Designing a minibinder for nucleotide-binding protein SAR11_0692

How can a small protein hold on to a surface where charged and oily side chains are intermingled? That is the problem at this largely helical site on nucleotide-binding protein SAR11_0692. Covering nonpolar groups is generally favorable, but any charge stripped of water along the way needs a partner.

The target sequence is: MPSFDVISKVSYPEFDNALANCLREIGNRFDFKGLHISIERKDKIITTLAPDELKLKQVNELLQVHLIRRKVDPRVLSIKNSENAAGSSIRQVSELQEGISQENAKKIITEIKKLKLKIQIKIQGEELRAEGKKRDDLQEAMSAITAIDIGLPVEFVNFRD

The starting minibinder, 84 residues long, is: VSRRAVMRRLPQSLAEDLLDVAERYQASDAMKRRLRRVRRRLRDERLSISELLRIHRQLTRLQNDLYDDVAEGHDERMRRAGLQ

Here is the predicted structure of the unmutated complex.
């Protein structure tokens, strides 16, 4: 039976390349000279240290540009909180977002049911599988799934007949 | 809601997303004009589903061009400011 999977994944190698390029630019720019700035990834958690709110904003924007350069959608990086740290510095925590949550999966399934297509959508962990007899129904499902705003990039993979 | 209206949402959603990126990250005026022209084509209610899917594929290709344009624009602005 024709099918495809719906996924949302972060490329950690490309993210780390973007991070390295961002840190290199910070190290070379005159307006960052002598400032205590760091960005570190441990698993899905990104910790940013900056001397003040203005520099933190500039660093966040710079990282987003380097993500774009590496073809990584900046929406995968979600700022979660920030707090004052020693010496008036700021420690920010961000999280890499990937996978389709149960909440987003239910949203997709509910919206797709309204179209009355002859397809089934199954939740498989953090992925979805869409199955149906007609290729045209599956193509219409892909269009509808993309139009449903879940705040993350989606991909369609593992096409089967 | 008609099938054509549903299928129109695909390229419409992508076009709006790319225009948001273009504005937020200061893409060139030429890139913004390209994206706006494709968005205007989507106003034609006579487009077939096949044509709508073709426009979606065009927008997918434009996404890579947009990302390159943003990166190049950043580098040029940094050089002009003397920060690199």
């Amino acid at each position: 039976m024709p099918s495809f999977d719906v996924i949302s994944k972060v490329s950690y190698p490309e993210f780390d390349n973007a991070l390295a390029n961002c840190l290199r630019e910070i190290g070379n720019r005159f307006d960052f000279k002598g400032l205590h700035i760091s960005i570190e990834r441990k698993d899905k958690i990104i910790t940013t240290l900056a001397p003040d709110e203005l520099k933190l904003k500039q660093v966040n924007e710079l990282l987003q540009v380097h993500l774009i350069r590496r073809k990584v959608d900046p929406r995968v990086l979600s700022i979660k909180n920030s707090e004052n740290a020693a010496g008036s510095s700021i420690r920010q925590v961000s999280e890499l977002q990937e996978g389709i949550s149960q909440e987003n999966a239910k949203k997709i399934i509910t919206e797709i049911k309204k179209l009355k297509l002859k397809i089934q959508i199954k939740i498989q962990g953090e992925e979805l599988r869409a199955e149906g007899k007609k290729r045209d129904d599956l193509q219409e499902a892909m269009s509808a799934i993309t139009a449903i705003d879940i705040g993350l990039p989606v991909e369609f993979v593992n096409f089967r007949d | 809601v008609s099938r054509r209206a549903v299928m129109r949402r695909l390229p419409q959603s992508l076009a709006e997303d790319l225009l948001d990126v273009a504005e937020r990250y200061q893409a060139s005026d030429a890139m913004k004009r390209r994206l706006r022209r494709v968005r205007r084509r989507l106003r034609d209610e006579r487009l077939s589903i096949s044509e709508l899917l073709r426009i979606h594929r065009q927008l997918t290709r434009l996404q890579n061009d947009l990302y390159d344009d943003v990166a190049e624009g950043h580098d040029e602005r940094m050089r002009r400011a003397g920060l690199q």

All structures here are computed, and every verdict on binding comes from a prediction about the interface, not a measurement. Each candidate makes one replacement in the best design so far and is compared with it. Only improvements are carried forward.

Q: What does L10N do in the binder's first helix?

A: Predicted binding is greatly reduced. Leu10 rests against the target's Ser143 and Thr146, and with asparagine the binder cannot be placed reliably. A polar amide is probably a poor substitute for leucine's nonpolar surface.

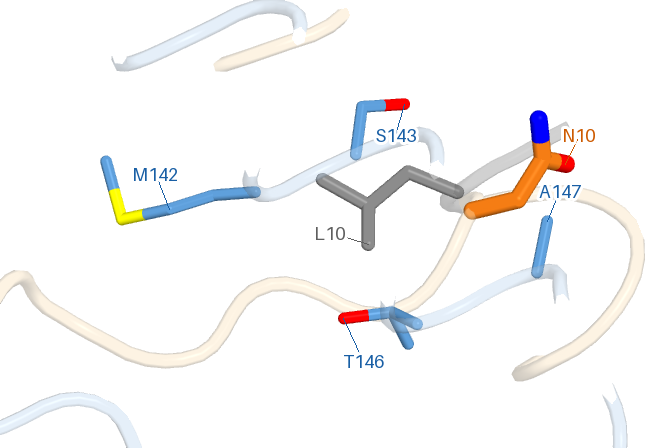
L10N laid onto the earlier pose, with the old side chain gray, the new one orange, and target Met142, Ser143, Thr146 and Ala147 blue. Each close-up shows one of several predicted models, with close polar atoms joined by dashes; only those that persist from model to model count as bonds in the text.

Q: How does D17R, a charge reversal in the same helix, fare?

A: It improves predicted binding and is kept. Asp17 only grazes the target's Arg75, whereas Arg17 lies against it. Bringing like charges together does not explain the gain, though the longer side chain's packing may outweigh the repulsion.

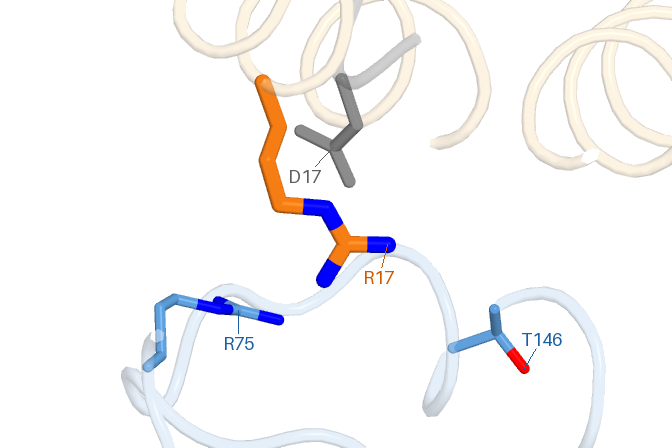
D17R with target Arg75 and Thr146.

Q: What follows from M7Y, also in the first helix?

A: Predicted binding is essentially unchanged. Like methionine, tyrosine touches the target's Leu115 and Glu140. It adds a hydrogen bond to Glu140, which may merely replace one with water.

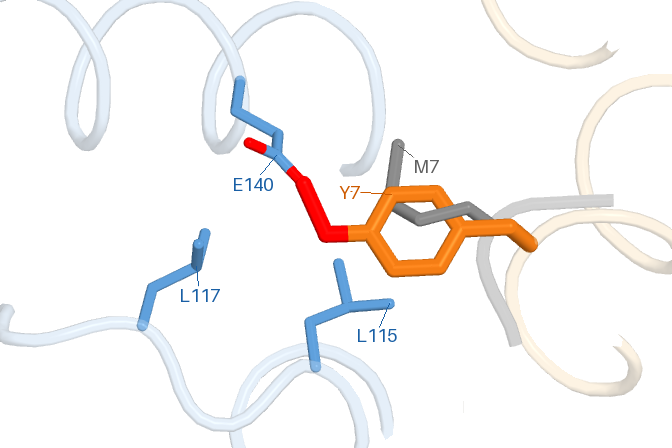
M7Y with target Leu115, Leu117 and Glu140.

Q: What about Y25A, farther along that helix?

A: Predicted binding is sharply reduced. Tyr25 hydrogen-bonds to the target's Gln64 and lies against both Gln64 and Ile68. Alanine yields no trustworthy model of the complex, presumably because a methyl group replaces neither the ring nor its hydroxyl.

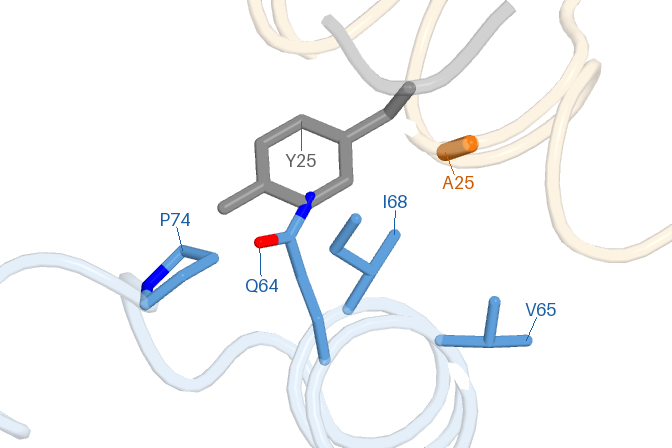
Y25A with target Gln64, Val65, Ile68 and Pro74.

Q: How does the third helix respond to Y67K?

A: This candidate has greatly reduced predicted binding. Tyr67 covers the target's Ile68 and Lys71, while the lysine version has no dependable placement. Losing the ring and bringing a positive charge near Lys71 could both contribute.

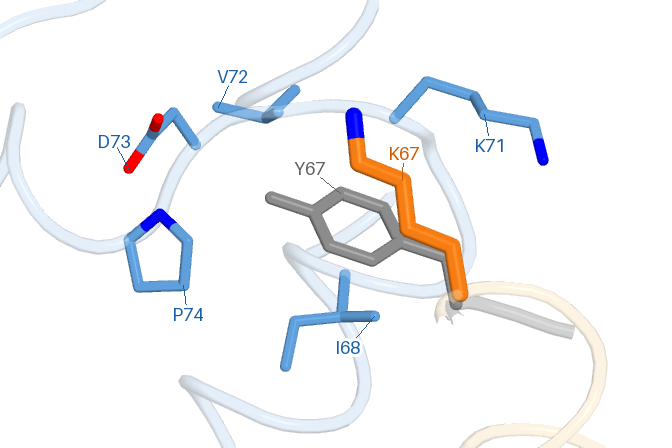
Y67K with target Ile68, Lys71 and Asp73.

Q: Does L83Y, in the binder's C-terminal loop, make a difference?

A: Predicted binding stays about the same. Leu83 contacts the target's Arg29 and Asp31. Tyrosine meets Asn28 and Arg29 and hydrogen-bonds to the Phe30 backbone, while binder Met78 reaches target Glu25. The two arrangements appear comparable.

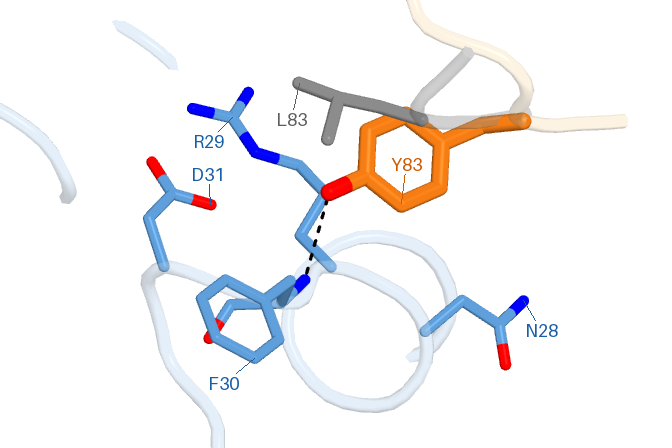
L83Y, with the old binder laid onto the new pose, beside target Asn28, Arg29, Phe30 and Asp31.

Q: What happens with V70W in the third helix?

A: Predicted binding is heavily reduced. Val70 sits against the target's Ile68, and tryptophan leaves the binder's position uncertain. Its double ring is probably too large for the space.

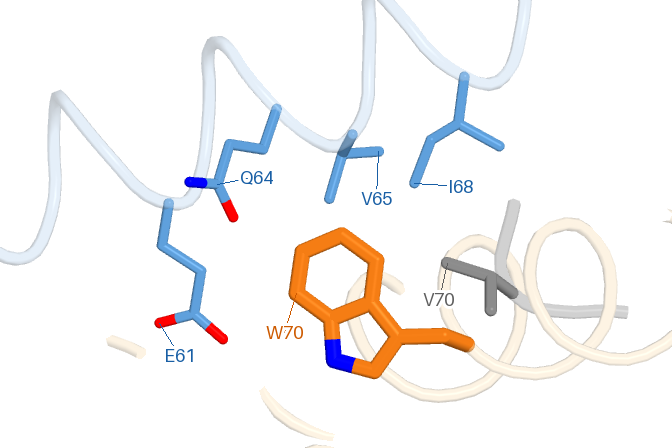
V70W with target Glu61, Gln64, Val65 and Ile68.

Q: And D75E, in the same helix?

A: The replacement greatly reduces predicted binding. Both acids form a salt bridge with target Arg69, and glutamate also lies against it. Elsewhere, binder Leu10 and Met78 gain contacts with target Ile148 and Glu25 respectively, while binder Met7 loses target Glu140. These shifts do not readily explain so large a drop.

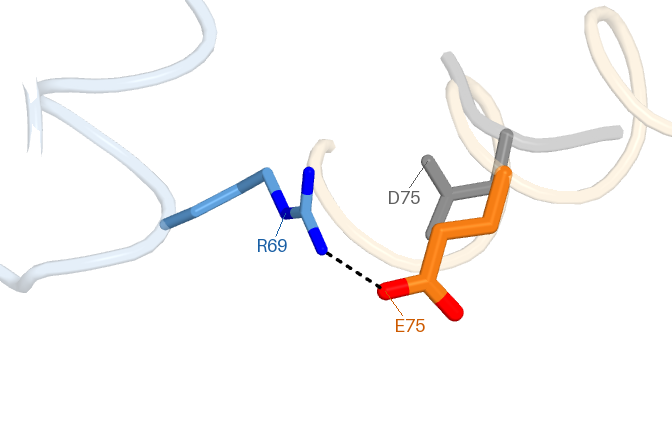
D75E with target Arg69.

Q: What does M7F do in the first helix?

A: It leaves predicted binding about level. Phenylalanine keeps methionine's contact with target Glu140 but not Leu115, and binder Arg17 gains a salt bridge with target Asp73. Loss and gain may offset each other.

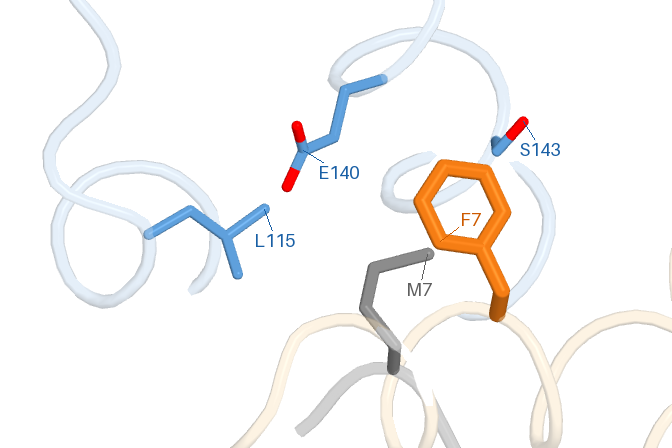
M7F with target Leu115, Glu140 and Ser143.

Q: How does Q84Y fare at the binder's C-terminus?

A: There is no clear change in predicted binding. Gln84 just brushes the target's Glu25, whereas tyrosine hydrogen-bonds to it and rests on both Glu25 and Arg29. Contacts at a chain end may earn little because holding it still has a cost.

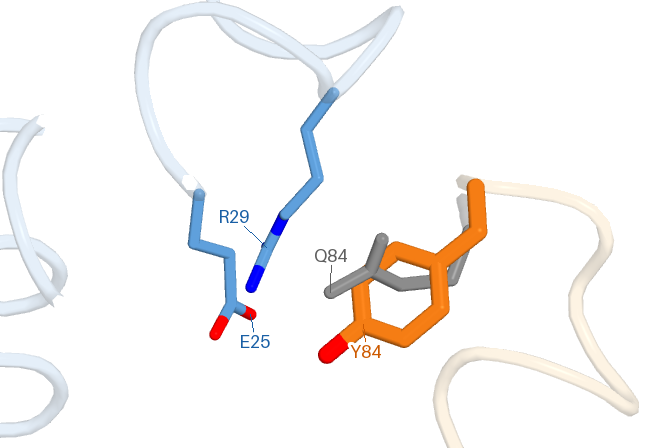
Q84Y with target Glu25 and Arg29.

Q: What comes of M7I, which puts a branched side chain in the first helix?

A: Predicted binding is effectively unchanged. Isoleucine retains the contact with target Leu115 and gives up Glu140. Together with tyrosine and phenylalanine, it suggests that this position accepts various sizeable, mostly nonpolar side chains.

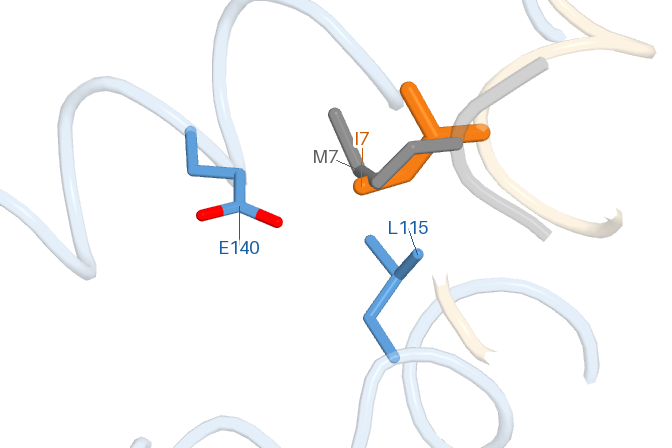
M7I with target Leu115 and Glu140.

Q: Does V1E, at the binder's N-terminus, matter?

A: Predicted binding is improved, so V1E joins D17R in the best design so far. Val1 has no consistent partner, and Glu1 only skims the target's Lys114, though their opposite charges may help. Shifts elsewhere could also contribute: binder Arg3 meets target Leu115, binder Leu10 moves from target Ala147 to Ile148, and binder Arg17 hydrogen-bonds to the Ala147 backbone.

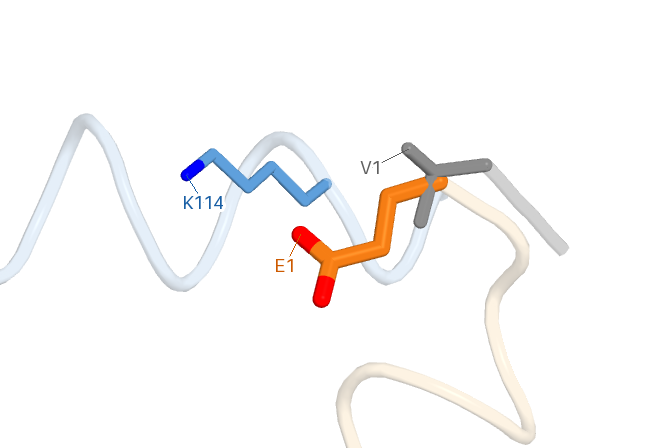
V1E with target Lys114.

Q: What is the effect of T60M in the third helix?

A: Predicted binding holds steady. Thr60 makes no lasting contact, while methionine reaches the target's Thr146, which also gains a hydrogen bond from binder His56. These additions seem to count for little.

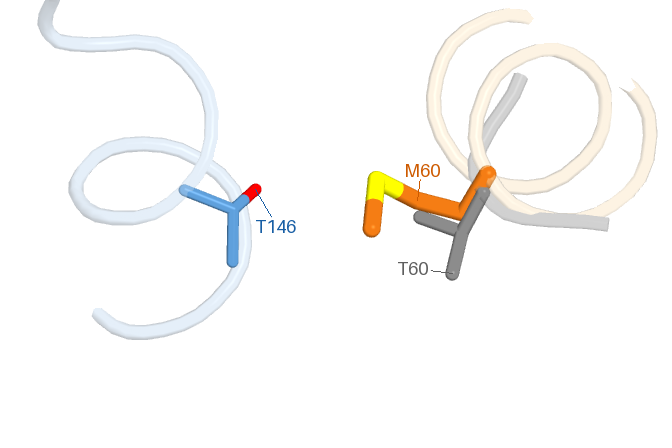
T60M with target Thr146.

Q: What about Q63K, a helical turn farther on?

A: This candidate's predicted binding is about the same. Gln63 has no regular partner, and lysine forms a salt bridge with target Asp73. The attraction may only repay the cost of drawing both charges away from water.

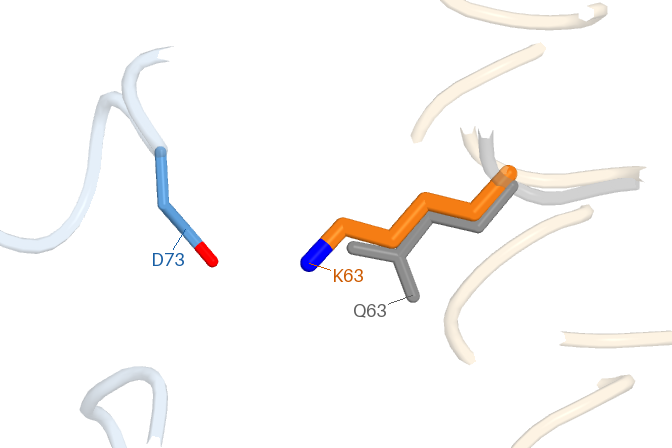
Q63K with target Asp73.

Q: How does the first helix respond to V6L?

A: Predicted binding is reduced. Val6 touches the target's Lys114 and Leu115, whereas leucine touches Leu115 and Ala144. Binder Leu10 trades target Ile148 for Ala147, and binder Arg17 gives up its Ala147 hydrogen bond and Asp149 contact for target Arg75. The larger side chain may nudge the helix into a poorer fit.

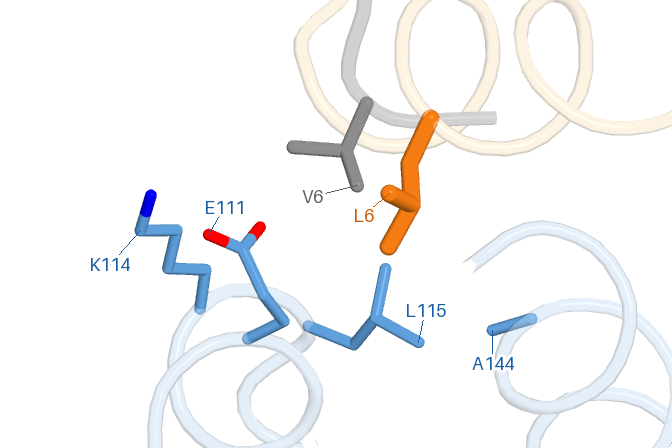
V6L with target Glu111, Lys114, Leu115 and Ala144.

Q: What does H74E do in the third helix?

A: It reduces predicted binding by a wide margin. His74 hydrogen-bonds to the target's Glu25 and nestles against Glu25 and Val65. Glutamate keeps only the Val65 contact, probably because it cannot donate that hydrogen bond and repels Glu25.

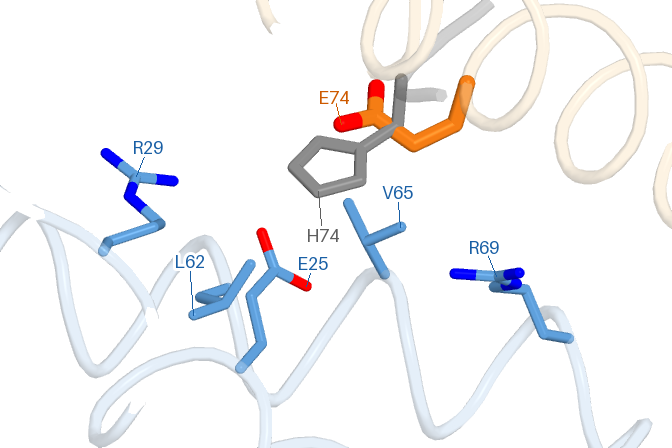
H74E with target Glu25, Arg29 and Val65.

Q: How does H74Y fare at the same position?

A: Predicted binding is reduced, though less severely. Tyrosine hydrogen-bonds to target Arg29 and contacts Glu61, Leu62 and Val65, but loses histidine's link to Glu25. Binder Leu10 and Arg17 also lose contacts around target Ile148. Both replacements of His74 abandon Glu25, which suggests that this pairing matters.

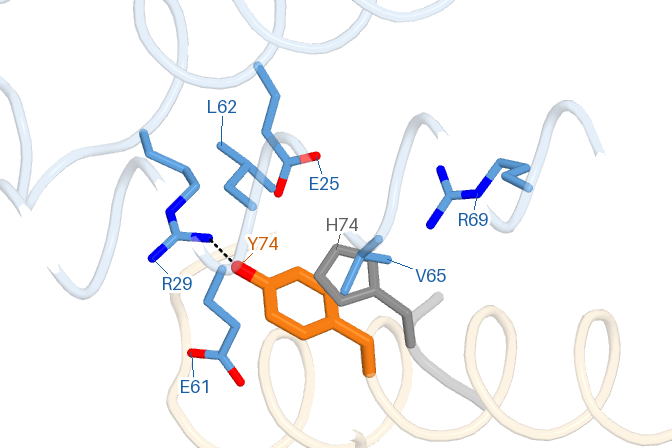
H74Y with target Glu25, Arg29, Glu61, Leu62 and Val65.

Q: What happens with Y67V in the third helix?

A: A large reduction in predicted binding follows. Valine keeps tyrosine's contact with target Ile68 but misses Lys71, and binder Val6 and Met7 lose contacts too. Since lysine also fares badly here, the broad ring seems to supply something that neither length nor oiliness alone provides.

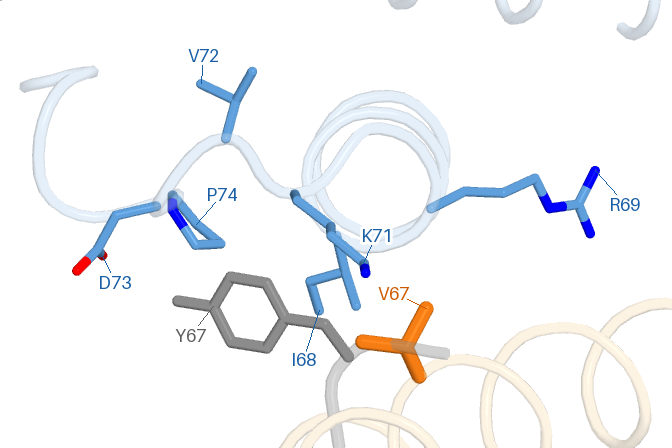
Y67V with target Ile68, Lys71 and Asp73.

The best design overall carries D17R and V1E, and its predicted binding is greatly improved over the start, with a confidently modelled interface. Its sequence is: ESRRAVMRRLPQSLAERLLDVAERYQASDAMKRRLRRVRRRLRDERLSISELLRIHRQLTRLQNDLYDDVAEGHDERMRRAGLQ

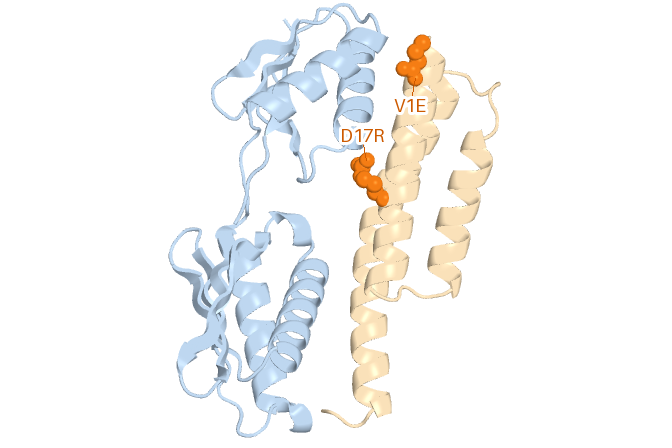
The final complex, with the target pale blue, the binder pale orange, and the V1E and D17R side chains as orange spheres.

What this target wants, according to the predictions, is a close fit around its Ile68. They favor binder Tyr25, which also hydrogen-bonds to target Gln64, along with the ring of binder Tyr67 and the compact Val70. Nearby, they favor binder His74 paired with target Glu25, and the short acid of binder Asp75 paired with target Arg69.

Across the target's Lys114, Leu115 and the stretch from Glu140 to Asp149, the predictions favor a binder with glutamate at position 1, valine at 6, leucine at 10 and arginine at 17. Binder positions 7, 60, 63, 83 and 84 tolerate the replacements tried, but new contacts there bring no clear gain in predicted binding. The changes to avoid, by the same predictions, are removing the rings at 25 or 67, enlarging 6 or 70, putting a polar amide at 10, separating position 74 from target Glu25, and lengthening the acid at 75.